# Nanobody design review: bacterial DUF433 domain-containing protein

The target is a bacterial DUF433 domain-containing protein.

Target sequence: MTQAAIKTLHPHIDARADYCGGHPIITGTKFPVHSVVNYVLRQGLSPEELVKEFSHLTLAQVYDALSYYYDHKEEIDRELDESTEDKLRAAKHI

Starting nanobody, numbered sequentially: DVQLVESGGGLVQPGGSLRLSCAASGFLLRVHDMGWFRQAPGKEREFIGAIDGDFGILYYADSEQGRFTISRDNSKNTLYLQMNSLRPEDTAVYYCAKVAPPFTDIRKEESYGYWGQGTLVTVSS

Computed backbone of the complex, before any changes:
Amino acid sequence: MTQAAIKTLHPHIDARADYCGGHPIITGTKFPVHSVVNYVLRQGLSPEELVKEFSHLTLAQVYDALSYYYDHKEEIDRELDESTEDKLRAAKHI
Amino acid sequence: DVQLVESGGGLVQPGGSLRLSCAASGFLLRVHDMGWFRQAPGKEREFIGAIDGDFGILYYADSEQGRFTISRDNSKNTLYLQMNSLRPEDTAVYYCAKVAPPFTDIRKEESYGYWGQGTLVTVSS
């Protein structure tokens, strides 16, 4: 019997479309996975620095969000681009 | 642990300029949503503008667009408000503030959980 593929679950991520408006978030928070990606991978904060700045998050949650990102890279990259566009539109309507 | 200290207020003539500073400690200013507000005597506190922590996008109240500029110096962990073409109606106590989770409507006073003590700007006519 061949060894079954080991699939890593993302226990700290809620990605259900009907639960949180369709965006993957850290369970029990409103903190999106794409924000973790932006701070850590684009701005260069370590996961430890991120949880220091957002003390309601844990390292397990942050690393699970990064793991989720690499399993869903195209989706999260698109969300990050859309979030940027939404904020630019909001800035124009002040 | 979070502290915000405004400085740079004072007396200025109409048409003059001032740069306000907000020195932050206890957090990295560059990763958090930060705002400037003011309160004139007998009036409610009023949103001036803000900078978003995620993307550095600037928001300004319509009435202040073009006269005021928000910037930050991340090496000094300091937020700035450059105010030009000042008018007597700009007389107020100016506050910097940091958004606190869980809500982040950057334009709304209710989203801000940490405030400085303010710095007084007086524009004499």

All structures and binding effects described here are computed predictions, not laboratory measurements.

## 1. D54E

With D54E in CDR2, predicted binding is stronger, and this design becomes the current lead. Asp54 hydrogen-bonds to target Tyr39 and forms a salt bridge with Lys87. Glu54 gives up both but hydrogen-bonds to target Ser35 and adds packing against Ser35 and Asn38. Its extra methylene probably helps it fit against this polar helix.

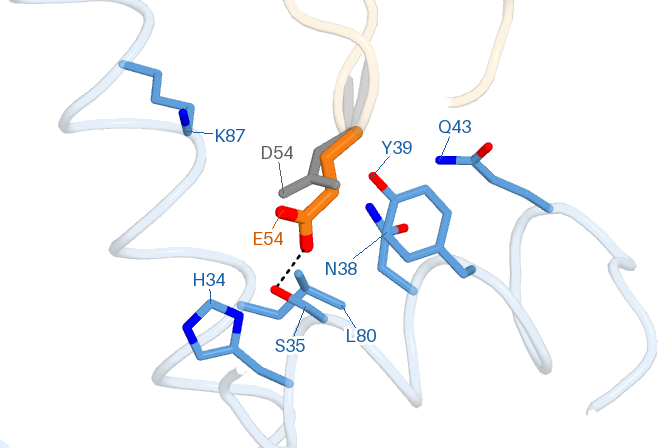
D54E near target Ser35, Asn38 and Tyr39, with the old side chain gray, the new one orange and target residues blue. The close-ups each come from a single predicted structure, whose polar contacts are dashed; some don't hold up in repeat predictions, and the text doesn't count them.

## 2. G53S/F55T

The calculation disfavors G53S/F55T in CDR2. Ser53 gains a hydrogen bond to target Tyr39, but where Phe55 covers target Leu80, Thr84 and Lys87, Thr55 reaches only Thr84. Losing the ring's broad nonpolar surface may outweigh the new bond, although neither substitution is tested alone.

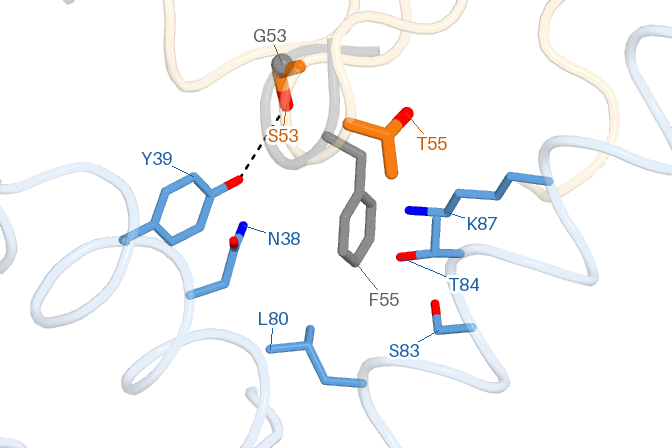
G53S/F55T beside target Tyr39, Leu80, Thr84 and Lys87.

## 3. R30L/Y59E

R30L/Y59E, spanning CDR1 and CDR2, makes predicted binding much weaker. In the current lead, Arg30 only grazes the target, while Tyr59 rests against target Ala90, Ala91 and Ile94. Glutamate may suit that nonpolar patch poorly, but the model cannot place this design reliably, so the cause is uncertain.

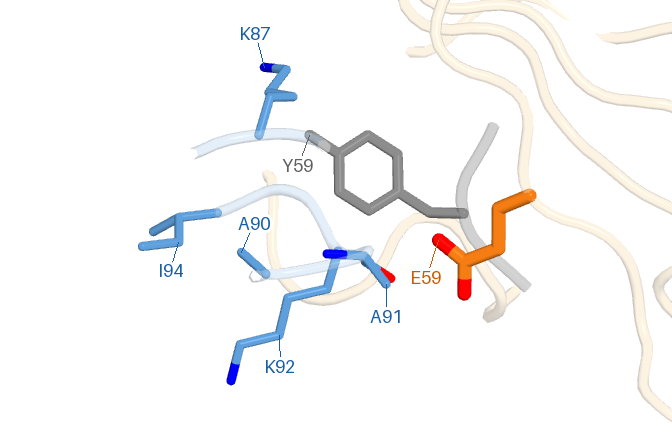
Y59E with target Ala90, Ala91 and Ile94.

## 4. D52P/E54R/Y59F

The CDR2 design D52P/E54R/Y59F is far less likely to bind, by the model. It removes Asp52's salt-bridging carboxylate near target Lys87, reverses the charge facing target Ser35 and deletes Tyr59's hydroxyl. Proline could also distort the loop. No dependable complex emerges to separate these possibilities.

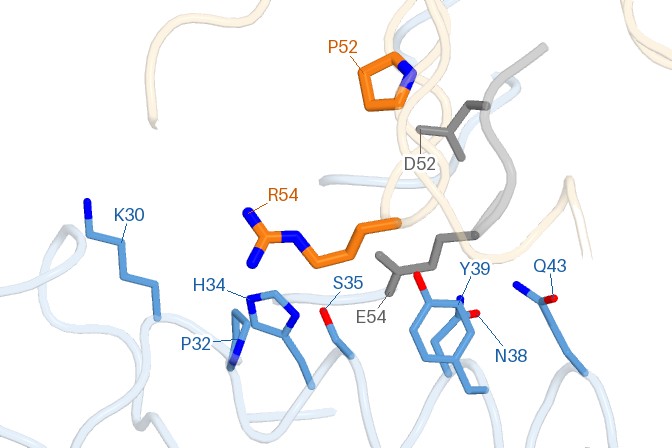
D52P/E54R near target Ser35, Asn38, Tyr39 and Gln43.

## 5. Y59W/R107M

Y59W/R107M, in CDR2 and CDR3, leaves predicted binding about the same and is not kept. The binder shifts: Trp59 meets target Arg89 and Lys92 instead of Ala90, Ala91 and Ile94, while residue 107 moves from target Ile94 to His93. Binder Asp33 and Asp52 pair with target Lys92, perhaps offsetting the lost bridge to Lys87.

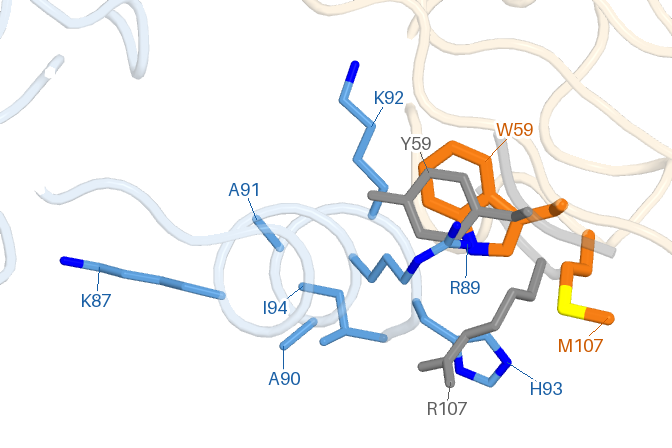
Y59W/R107M among target Arg89, Lys92, His93 and Ile94.

## 6. F55Q/I57H

Predicted binding weakens with F55Q/I57H in CDR2. Both new side chains still touch target Lys87, but residue 55 loses target Leu80 and Thr84, and residue 57 loses Leu88. Polar replacements seem to cover this leucine-bearing helix less well.

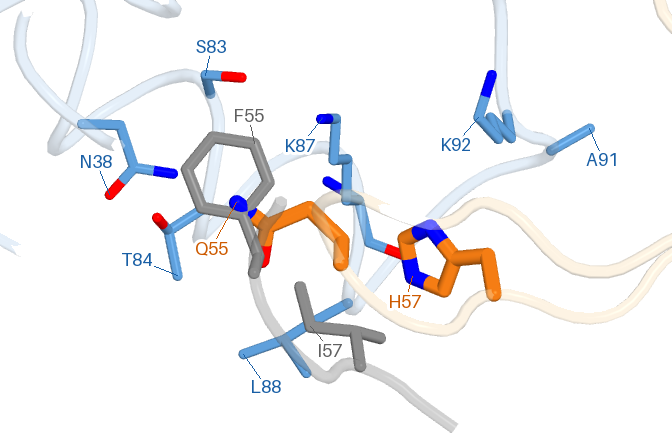
F55Q/I57H facing target Thr84, Lys87 and Leu88.

## 7. K108A

The calculation is essentially indifferent to K108A in CDR3, so the current lead stands. Neither lysine nor alanine makes a lasting contact with the target, consistent with a position outside the interface.

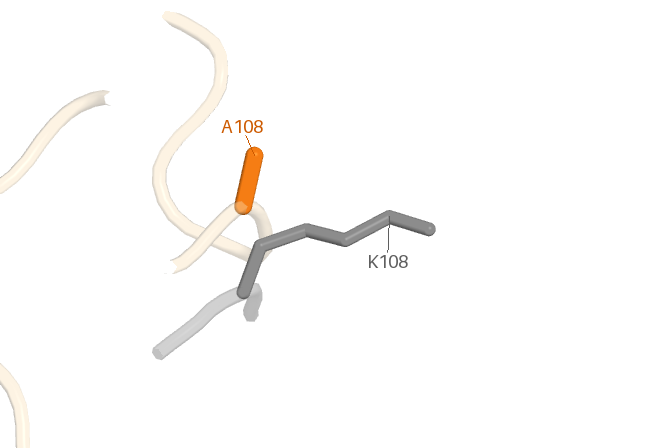
K108A, with no target residue close enough to draw.

## 8. I57A/S111D

The calculation favors I57A/S111D, in CDR2 and CDR3, and both substitutions enter the current lead. Ala57 keeps contact with target Lys87 but loses Leu88, and residue 111 has no steady partner before or after. The contacts do not explain the gain.

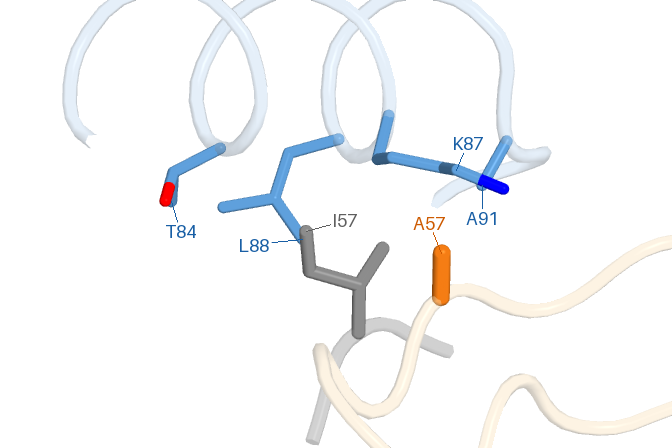
I57A beside target Lys87 and Leu88.

## 9. E54I

E54I in CDR2 gives weaker predicted binding. Isoleucine preserves the packing against target Ser35, Asn38 and Tyr39 and the backbone bond to Gln43, but cannot make glutamate's side-chain hydrogen bonds to Ser35 and Asn38. This suggests that the site needs a polar tip as well as bulk.

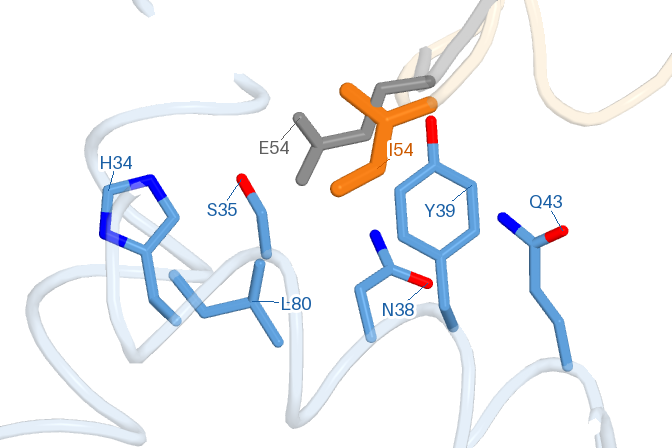
E54I against target Ser35, Asn38 and Tyr39.

## 10. P102G

Predicted binding is roughly unchanged by P102G in CDR3, which is not carried forward. Glycine loses most of proline's contact with target His56, and binder Pro101 leaves target Phe54. These contacts appear to contribute little here.

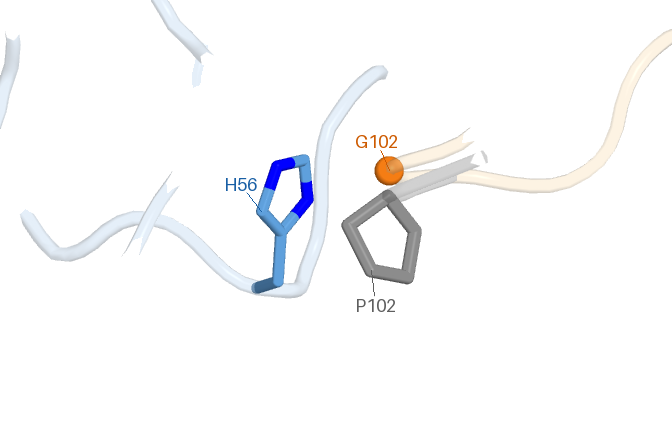
P102G next to target His56.

## 11. L28N/E54D/Y59N

By the model, L28N/E54D/Y59N, across CDR1 and CDR2, is less likely to bind. Asn28 keeps the backbone bond to target Glu53 but loses leucine's packing. Asp54 still hydrogen-bonds to target Ser35 and Asn38 without packing against them, and Asn59 loses an already marginal contact. Reduced surface coverage is a plausible shared cause.

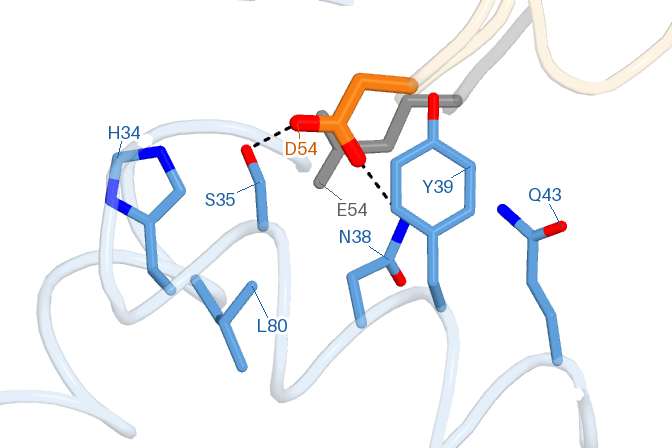
E54D near target Ser35, Asn38, Tyr39 and Gln43.

## 12. E54S/A57M/P102N

E54S/A57M/P102N, in CDR2 and CDR3, is strongly disfavored by the calculation. Ser54 hydrogen-bonds to target Tyr39 but lacks glutamate's packing and its side-chain bonds to Ser35 and Asn38. Met57 trades target Lys87 for Leu88, and Asn102 adds target Thr29 and Lys30. Losing Glu54 may dominate, though the other substitutions could contribute.

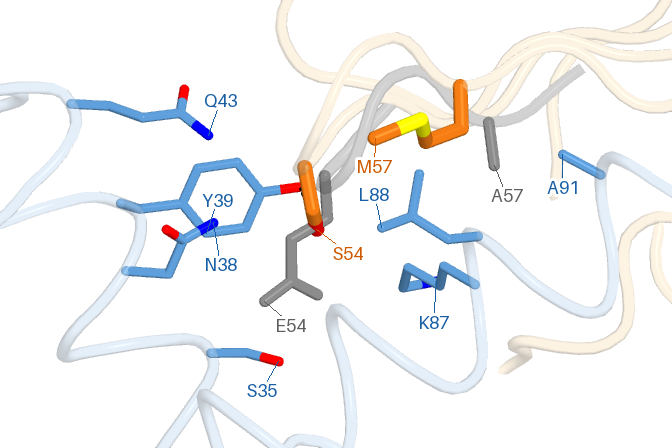
E54S/A57M with target Ser35, Tyr39, Lys87 and Leu88.

## 13. P101D

P101D in CDR3 strengthens predicted binding and joins the current lead. Pro101 lies against target Phe54, whereas Asp101 has no persistent contact. Binder Pro102 now meets that phenylalanine, and binder Phe103 gains target Lys30. The benefit is probably indirect, with the loop settling differently once a rigid proline is gone.

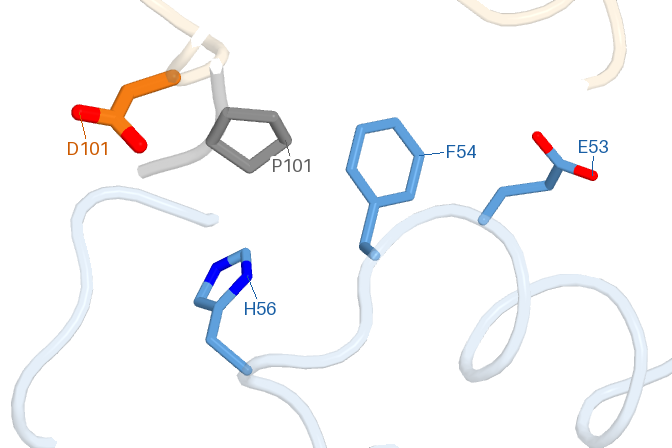
P101D near target Glu53, Phe54 and His56.

## 14. F27N/F55Q

With F27N/F55Q, in CDR1 and CDR2, predicted binding is much weaker. Asn27 gains hydrogen bonds to target Glu53. Gln55 hydrogen-bonds to target Thr84 but loses the ring's contacts with Leu80, Ser83 and Lys87, and the binder shifts. Added hydrogen bonds again seem a poor exchange for Phe55's packing.

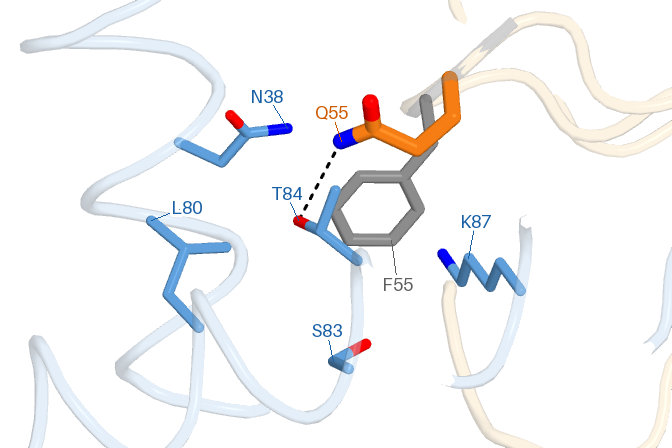
F55Q facing target Leu80, Ser83, Thr84 and Lys87.

## 15. F103V

The calculation disfavors F103V in CDR3. Phe103 spreads over target Lys30, Phe31, Pro32 and Ser35, while valine loses all of these and only brushes Lys87. Hydrophobicity alone appears insufficient without the ring's reach and flat face.

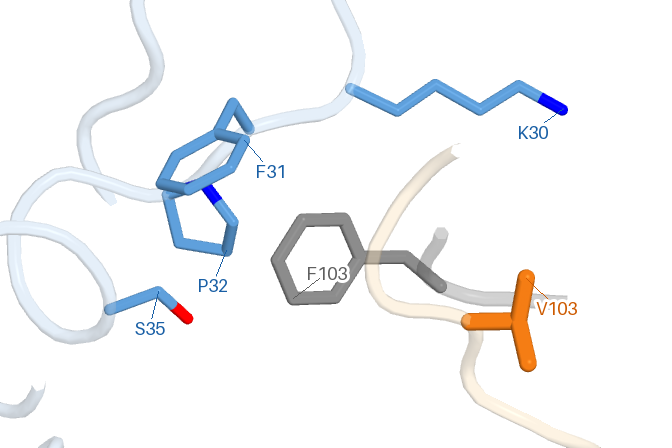
F103V with target Lys30, Phe31, Pro32 and Ser35.

## 16. L28K/A57I/V99I

L28K/A57I/V99I, one substitution in each CDR, is more likely to bind, by the model, and becomes the current lead. Lys28 keeps leucine's contacts with target Glu53 and adds a salt bridge to Glu49. Ile57 restores packing against target Lys87 and Leu88, and binder Glu54 gains a salt bridge to that lysine. Residue 99 remains without a steady contact. Charge pairing and packing may both help, but their shares are unresolved.

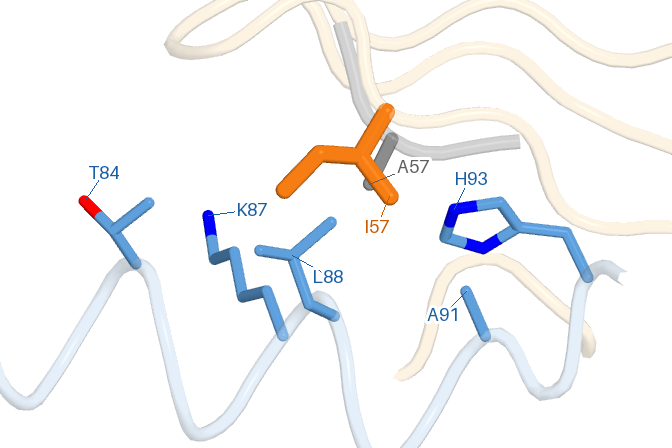
A57I beside target Lys87, Leu88 and Ala91.

## What the target wants

The best design carries L28K/D54E/V99I/P101D/S111D, with residue 57 back to isoleucine. Its predicted binding is much stronger than the starting design's, and its interface is modelled with confidence.

Final sequence: DVQLVESGGGLVQPGGSLRLSCAASGFKLRVHDMGWFRQAPGKEREFIGAIDGEFGILYYADSEQGRFTISRDNSKNTLYLQMNSLRPEDTAVYYCAKIADPFTDIRKEEDYGYWGQGTLVTVSS

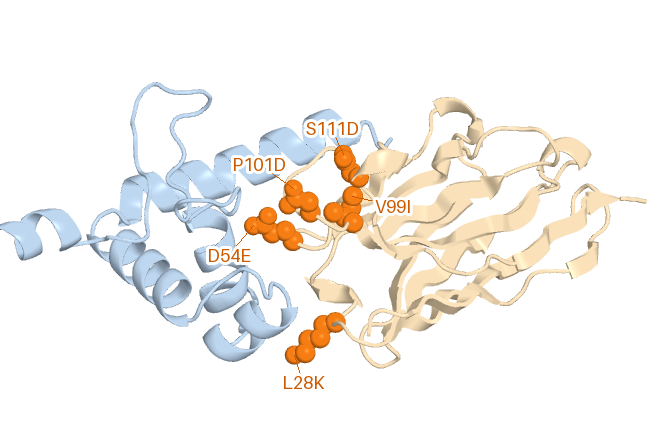
The final complex, with the target pale blue, the binder pale orange and side chains that differ from the start as orange spheres.

The predictions favor glutamate at binder position 54, where it both packs against and hydrogen-bonds to target Ser35 and Asn38. They also favor aromatic rings at 103, over the target's Lys30–Pro32 loop, and at 55, against target Leu80, Thr84 and Lys87. Every design lacking Phe55 is disfavored, although each carries another substitution.

Around this core, binder Val31 and His32 cover target Glu53 and Phe54, though neither is varied. Complementary charges appear useful, with Lys28 facing target Glu49 and Asp52 facing target Lys87. Ile57 and Tyr59 add nonpolar packing, but alanine at 57 and tryptophan at 59 are tolerated in combinations. Aspartate is preferred over proline at 101, while 102 and 108 each accept a smaller residue.

The calculations argue against shortening Glu54 or making it nonpolar, shrinking Phe103, and trading Phe55 for a polar side chain, even one that gains a hydrogen bond.